Client: The target is thrombospondin type 1 domain containing 4, from a bony vertebrate, possibly just one domain of it.

Target: LPVILLLLLGCDDYLGSDKVMDKCGVCGGDNSTCRLVSGLFRHSLTKVGYHKIVEIPEGATKINVTEMVKSKNYLALRSRSGRSIINGNWAIDRPGKYEGGGTMFTYRRPNEISSTAGESFLAEGPTNEILDVYMIFQQPNPGVHYEYLLPSETHTRQEPNHSSRPL

Starting nanobody: QVQLVESGGGLVQPRGSLRLSCAASGFKSKNSMTSWYRQAPGKEREMVSTIMGPRDNTNYSDSVKGRFTISRDNAKNTVYLHMNSLKPEDTAVYYCNAVSPYDDPWGQGTQVTVSS

Predicted complex (target, then binder):
Amino acid sequence: LPVILLLLLGCDDYLGSDKVMDKCGVCGGDNSTCRLVSGLFRHSLTKVGYHKIVEIPEGATKINVTEMVKSKNYLALRSRSGRSIINGNWAIDRPGKYEGGGTMFTYRRPNEISSTAGESFLAEGPTNEILDVYMIFQQPNPGVHYEYLLPSETHTRQEPNHSSRPL
Amino acid sequence: QVQLVESGGGLVQPRGSLRLSCAASGFKSKNSMTSWYRQAPGKEREMVSTIMGPRDNTNYSDSVKGRFTISRDNAKNTVYLHMNSLKPEDTAVYYCNAVSPYDDPWGQGTQVTVSS
Repeated sequence: LPVILLLLLGCDDYLGSDKVMDKCGVCGGDNSTCRLVSGLFRHSLTKVGYHKIVEIPEGATKINVTEMVKSKNYLALRSRSGRSIINGNWAIDRPGKYEGGGTMFTYRRPNEISSTAGESFLAEGPTNEILDVYMIFQQPNPGVHYEYLLPSETHTRQEPNHSSRPL
Repeated sequence: QVQLVESGGGLVQPRGSLRLSCAASGFKSKNSMTSWYRQAPGKEREMVSTIMGPRDNTNYSDSVKGRFTISRDNAKNTVYLHMNSLKPEDTAVYYCNAVSPYDDPWGQGTQVTVSS
């Protein structure tokens, strides 16, 4: 029975498990080991060129940077060490996959004439350095939404002893 | 070394036309961002027009829309500003700029004077 075989293997590799990955990448987790960071960059800009939107810290996962609506602006991504990852070498790169910050970024630029969708960067992470996100500005900023997950400091700070929490 | 050389400024009567040139060396203009700015005496530098990216996306300030056209000749590594229907308020020093995260090179400026 093909359907049974496809549905029975859980993320823990046990047949019959109903466990799934939580948003933090923990099999069977409760989403407590990470926190969502998000924002909306709506600053009015006047000078043509590169303007920083956000710094994505080391350790970030599930990275999504998306321009709210199509414009003549572009997004750019650089490593903190100064290496261009997307759109940082004098010219605009083609949509595709780009390695940077220890992860693979998917750069999308919808090209359908009827589409109103803006550009985006997507990556699974985790990042291994700080990454800088820019707008390459030439027309009024329609807004850029960004989000990513970070490890929760509560989960990683103290394991006070060997006392178990699962009762 | 990255350089911009601009030319084509001068004295022109109202409703006249000029073409400014911004010749680039040390980088390729194709698919890059090049902009024109202008600065009138006692005023801040303001954006006039931009051309960028693989589709030559153009943008214009409201004060020049419909009168100015930016274009690019990749064989000559040069960006042009075609200025038509010139007005006395277009009198300014015009600068071109090639924008990147590494350098922000400017041209030396060319004077455009529209006399009444």

Where is the site?

Consultant: It spans target strand residues, including Tyr50, Tyr74, Arg78 and Ile136, and loop residues, including Val48, Lys72, Gly88 to Ile92, Arg109 and Gln138. Numbering is sequential along each chain, not by an antibody scheme. The structures and every gain or loss in binding are computed predictions, with no measurement to confirm them.

Client: What does N59L do, in the binder's CDR2?

Consultant: The modelled interface deteriorates. Asn59 hydrogen-bonds to the backbone of target Gln138, which a leucine side chain cannot do. That may explain the loss, though the mutant cannot be placed reliably.

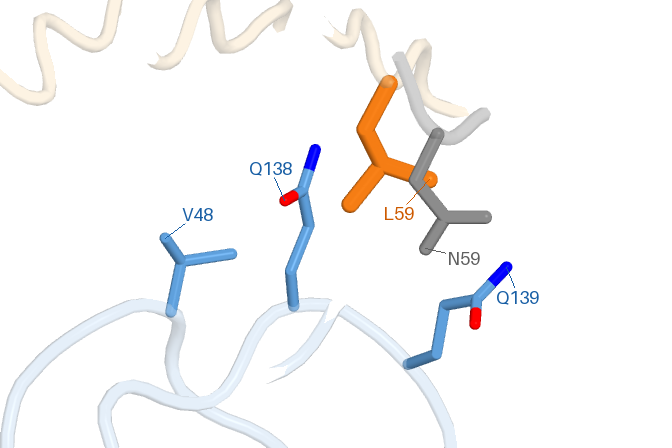
N59L near target Val48, Gln138 and Gln139, with the old side chain gray, the new one orange and target residues blue. In every panel, a dashed line is a polar contact in that particular model; the text follows the consensus of the predictions, so the two can differ.

Client: And N57V, in the same loop?

Consultant: Here too it deteriorates. Asn57 rests against target Lys72 and hydrogen-bonds to target Tyr74. Valine has no polar group for that bond, a plausible cause, but its position is uncertain.

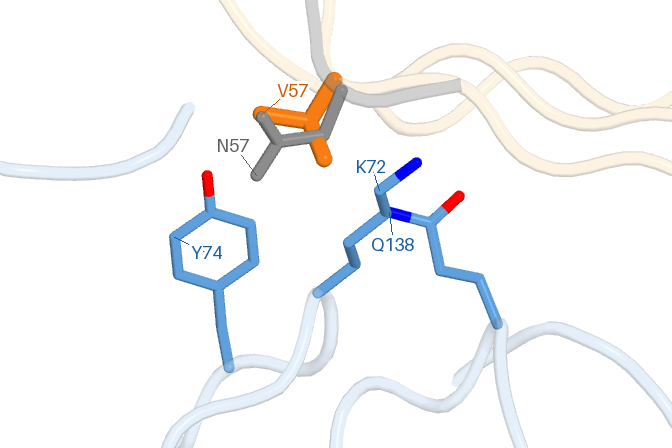
N57V laid onto the earlier pose, with target Lys72, Tyr74 and Gln138.

Client: What about F27Y, in CDR1?

Consultant: The modelled interface improves, making this mutant the current lead. Phe27 lies against target Trp90, whereas tyrosine only grazes it, and binder Asp104 replaces Pro105 against that ring. The gain may come from this rearrangement; the contacts show no role for the added hydroxyl.

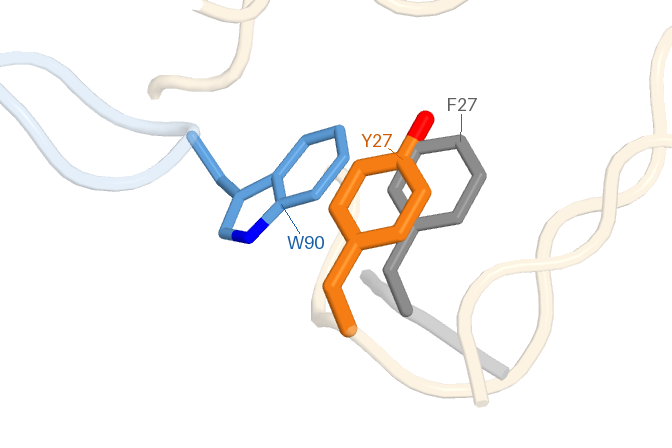
F27Y beside target Trp90.

Client: Next is S32V, also in CDR1.

Consultant: That brings a large deterioration. Ser32 just brushes target Trp90 and Ala91. Branched, nonpolar valine may fit poorly there, but the mutant has no dependable pose to check.

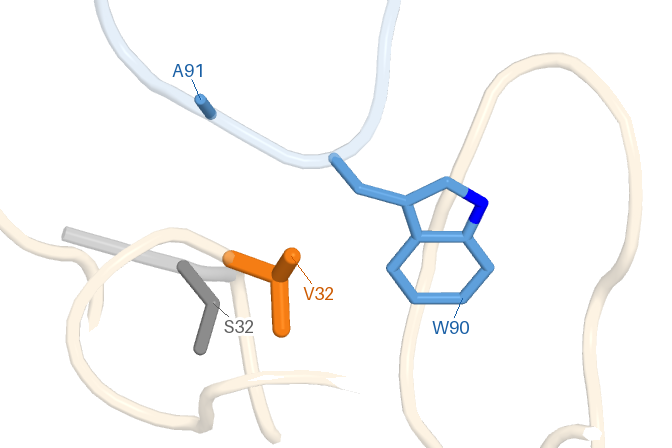
S32V beside target Trp90 and Ala91.

Client: How does D104N fare, in CDR3?

Consultant: It improves the modelled interface and joins F27Y in the current lead. Both side chains sit against target Trp90, and a neutral amide is probably easier to shield from water there than a carboxylate. Binder Tyr102 also gains a hydrogen bond to target Asn89, while binder Val99 shifts from target Tyr50 to Val48.

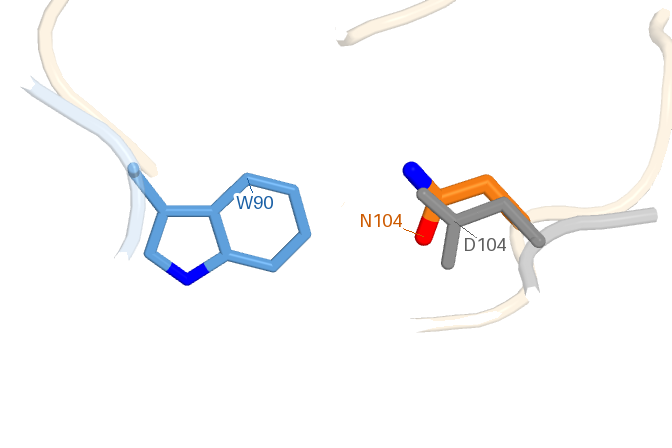
D104N beside target Trp90.

Client: And the CDR3 substitution P101N?

Consultant: The modelled interface deteriorates sharply. Pro101 nestles against target Tyr50, Arg78 and Asn89. Asparagine gives up both the ring's nonpolar surface and its restraint on the backbone. Either could matter, as no convincing pose emerges.

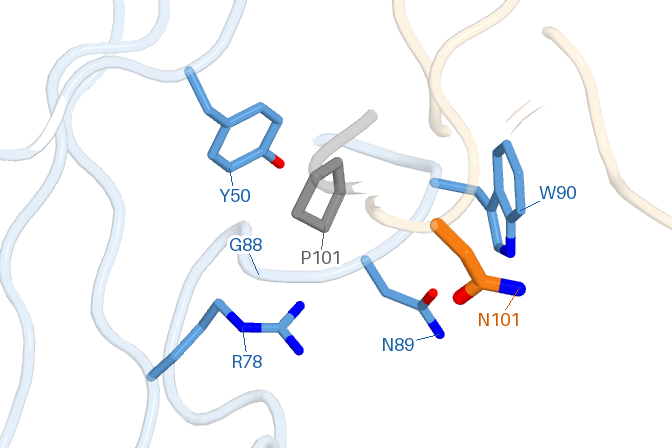
P101N laid onto the earlier pose, with target Tyr50, Arg78, Asn89 and Trp90.

Client: What happens next door with S100T?

Consultant: The deterioration is large. Ser100 sits against target Trp90, and threonine keeps the hydroxyl while adding a methyl group. Space may be tight, although the mutant's placement is too uncertain to show a clash.

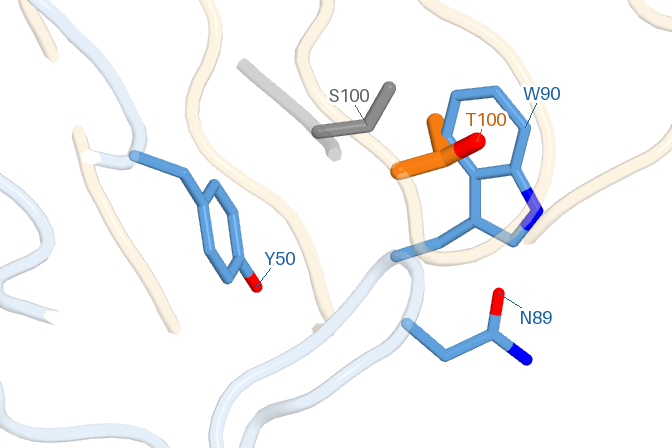
S100T laid onto the earlier pose, with target Tyr50, Asn89 and Trp90.

Client: What comes of Y102I, in CDR3?

Consultant: A far poorer modelled interface. Tyr102 hydrogen-bonds to target Asn89 and leans on target Trp90. Isoleucine, with neither ring nor hydroxyl, holds no lasting contact, and the nanobody docks differently. That suggests the tyrosine helps set the orientation.

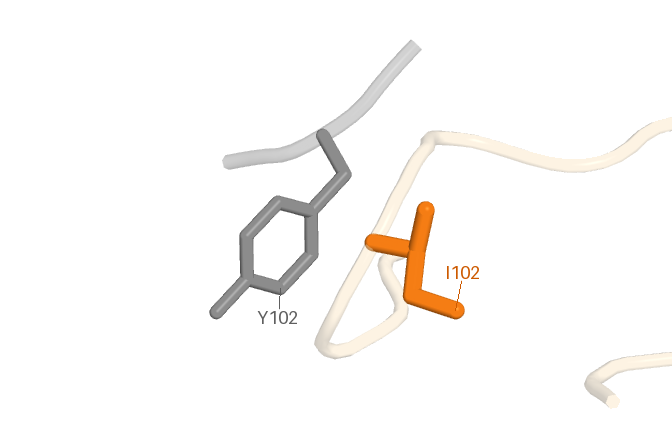
Y102I with the old binder laid onto the new pose, and no target residue near enough to draw.

Client: Back in CDR2, what about N57H?

Consultant: The modelled interface deteriorates. Histidine still touches target Lys72 but loses Asn57's hydrogen bond to target Tyr74 and its backbone bond with target Gln138. Binder Val99 also slips back from target Val48 to Tyr50. Together with the valine result, this suggests the site needs asparagine's particular shape as well as polarity.

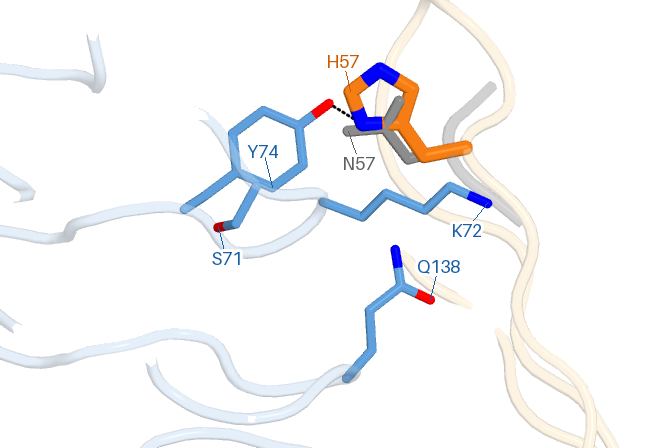
N57H with target Ser71, Lys72, Tyr74 and Gln138.

Client: And N31M, in CDR1?

Consultant: This substitution makes the modelled interface deteriorate. Asn31 forms a backbone-to-backbone hydrogen bond with target Ile92, while methionine makes no stable contact. Binder Met33 reaches target Trp90, but binder Tyr102 lets go of target Asn89 and Trp90. Since methionine has the same backbone atoms, asparagine's side chain probably helps shape the loop.

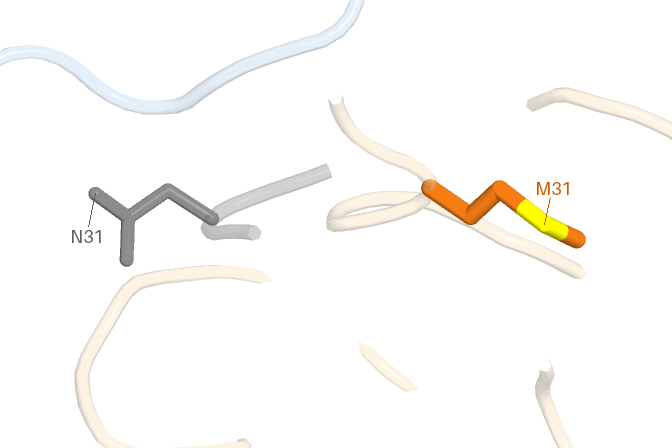
N31M with the old binder laid onto the new pose, and no target residue near enough to draw.

Client: How about R55Q, in CDR2?

Consultant: The modelled interface improves, and the current lead now carries R55Q too. Arg55 hydrogen-bonds to the backbone of target Pro110 but presses against target Arg109, bringing positive charges together. Neutral glutamine drops those contacts and hydrogen-bonds to target Tyr74. Relief from repulsion and the new bond probably both help.

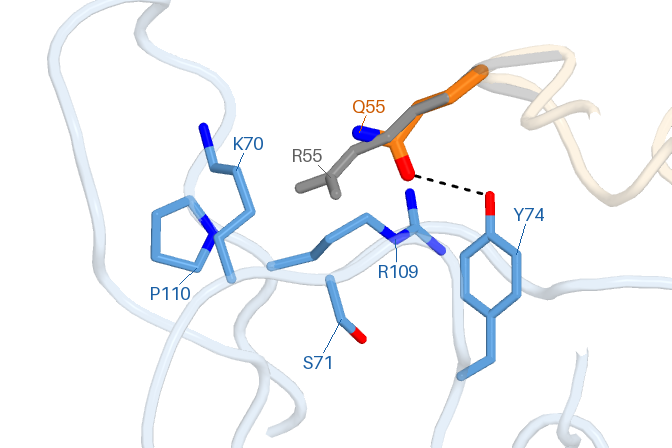
R55Q with target Tyr74, Arg109 and Pro110.

Client: What does Y102E do in CDR3?

Consultant: It leads to deterioration. Glutamate forms a salt bridge with target Arg78, and binder Met47 picks up target Val48. However, tyrosine's hydrogen bond to target Asn89 and its packing against Asn89 and Trp90 vanish. The charge pair apparently cannot repay that loss.

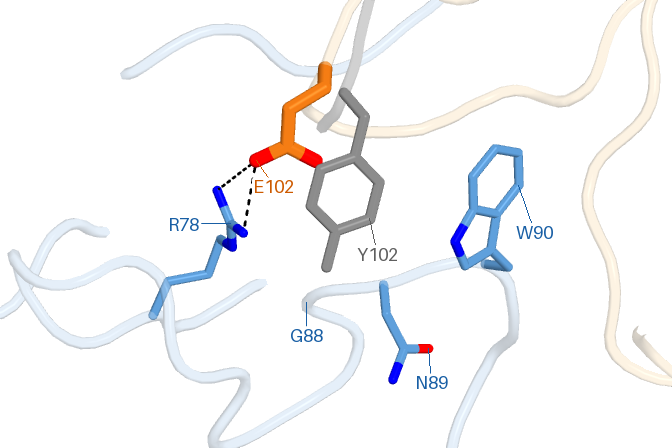
Y102E with target Arg78, Gly88, Asn89 and Trp90.

Client: And G53I, in CDR2?

Consultant: The modelled interface deteriorates greatly. Gly53 lies at the edge of contact with target Tyr74 and Ile92. The mutant takes another pose, with isoleucine skimming target Trp90. The original arrangement may need glycine's small size or its backbone freedom.

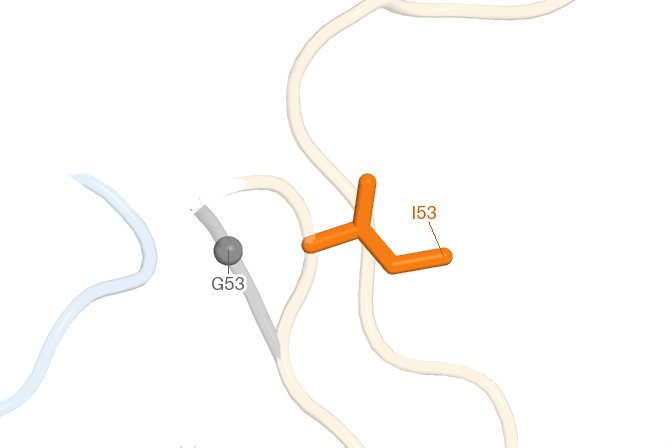
G53I with the old binder laid onto the new pose, and no target residue near enough to draw.

Client: What if S32V is made in the current lead?

Consultant: Again the deterioration is large. Valine presses on target Trp90, which serine only brushes, and binder Asn31 gains contact with target Ala91. But binder Pro101 and Tyr102 both lose target Asn89, hydrogen bond included. Extra bulk in CDR1 seems to cost CDR3 its hold.

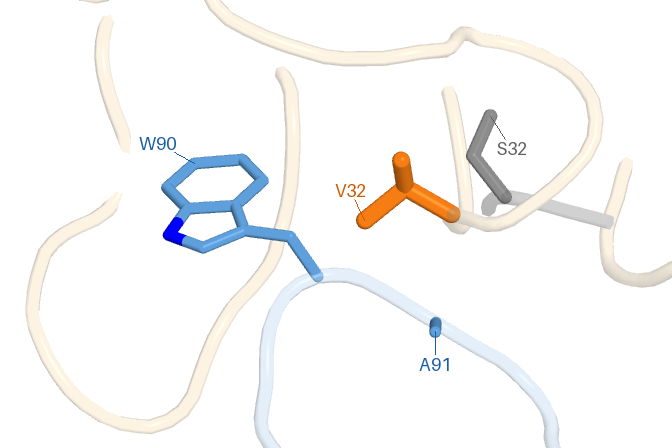
S32V in the current lead, beside target Trp90 and Ala91.

Client: How does Y102W compare?

Consultant: The modelled interface deteriorates. Tryptophan keeps tyrosine's contact with target Trp90 but loses the bond and packing with target Asn89. Binder Pro101 also leaves target Gly88 and Asn89, although binder Met47 gains target Val48. An aromatic ring alone appears insufficient, as all the replacements here forfeit the Asn89 bond.

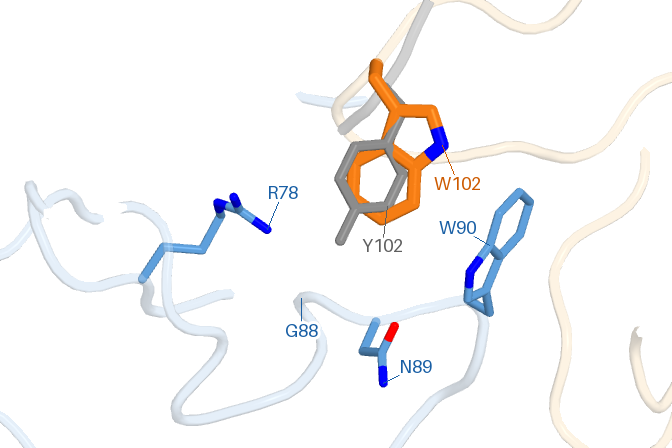
Y102W with target Arg78, Gly88, Asn89 and Trp90.

Client: What about G53M?

Consultant: A steep deterioration follows, with no trustworthy pose. Methionine is unbranched and flexible, yet it too fares poorly in glycine's spot near target Tyr74 and Ile92. Branching alone is therefore unlikely to explain the isoleucine result.

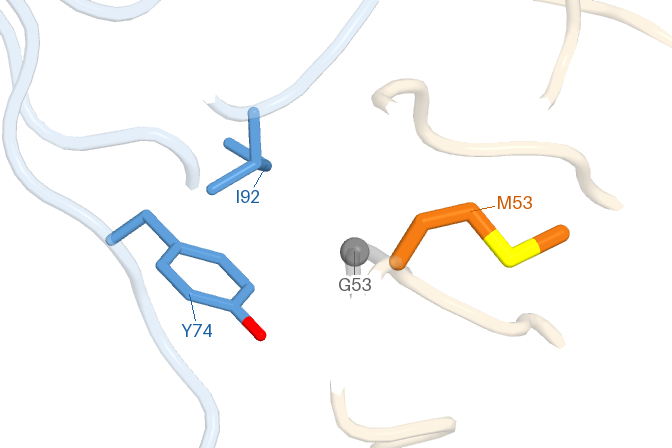
G53M laid onto the earlier pose, with target Tyr74 and Ile92.

Client: And N31M in the current lead?

Consultant: This time the modelled interface deteriorates severely. Methionine loses Asn31's backbone bond to target Ile92 and only grazes target Trp90. Binder Ser32 bonds to the Ile92 backbone instead, and binder Met33 meets Trp90, but binder Tyr102 loses target Asn89 and binder Asn104 loses Trp90. As before, the disturbance seems to spread from CDR1 into CDR3.

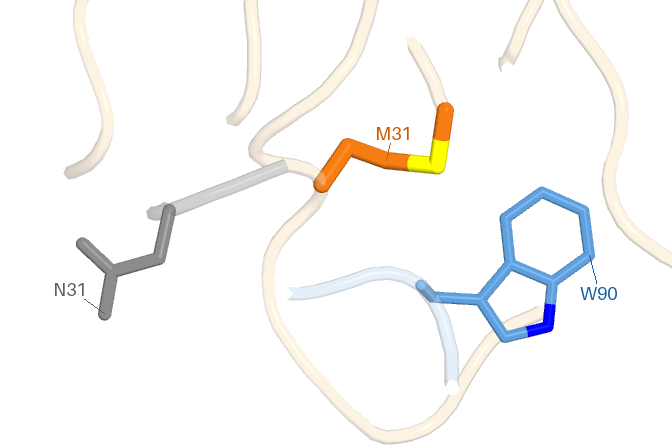
N31M with the old binder laid onto the new pose, showing target Trp90.

Client: What does Q55Y do in CDR2?

Consultant: It causes a large deterioration. Gln55's hydrogen bond to target Tyr74 gives way to glancing contacts with target Tyr74, Arg109 and Asn111. Binder Val99 gains target Tyr50, but binder Asn57 loses its backbone bond to target Gln138, and binder Pro101 loses target Asn89. Neutrality is apparently not enough; the slimmer amide seems to fit better.

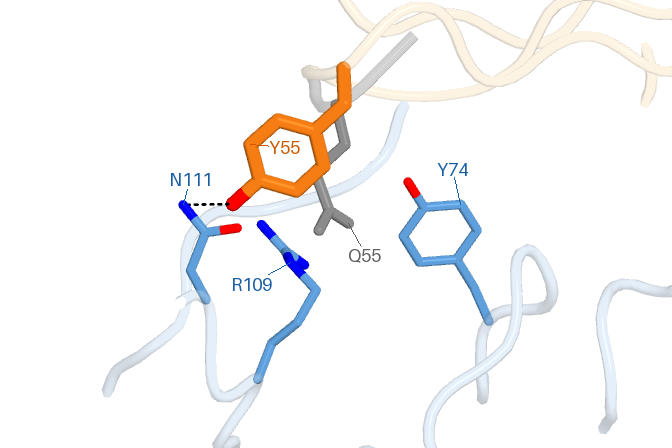
Q55Y with target Tyr74, Arg109 and Asn111.

Client: Which design is best overall?

Consultant: The one carrying F27Y, D104N and R55Q. Its modelled interface is far better than the start's and is predicted with confidence.

Final nanobody: QVQLVESGGGLVQPRGSLRLSCAASGYKSKNSMTSWYRQAPGKEREMVSTIMGPQDNTNYSDSVKGRFTISRDNAKNTVYLHMNSLKPEDTAVYYCNAVSPYDNPWGQGTQVTVSS

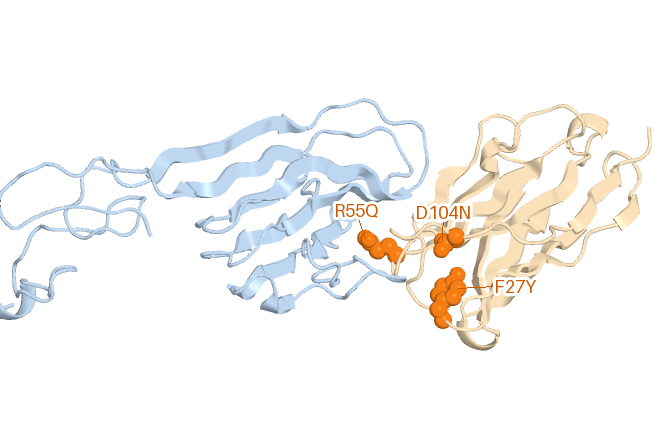
The whole final complex, with the target pale blue, the binder pale orange and the side chains changed from the start as orange spheres.

Client: So what does this target want from a binder?

Consultant: The predictions favor surrounding target Trp90 with uncharged side chains, here binder Val2, Tyr27, Ala98, Ser100, Tyr102 and Asn104. In CDR3 they prefer proline at 101, against target Tyr50 and Arg78, and tyrosine at 102, combining ring contact with a hydrogen bond to target Asn89.

They also favor amides in the binder's other loops: Asn31 for the backbone pairing with target Ile92, Gln55 and Asn57 toward target Tyr74, and Asn59 toward the backbone of target Gln138. Binder Met33 and Met52 cover target Ile136, and binder Thr50 bonds to Gln138, though no mutant tests them.

They disfavor added bulk at binder Ser32, Gly53 and Ser100, positive charge facing target Arg109, and negative charge beside target Trp90. They also weigh against trading an established hydrogen bond for a greasier side chain, or Tyr102 for a salt bridge.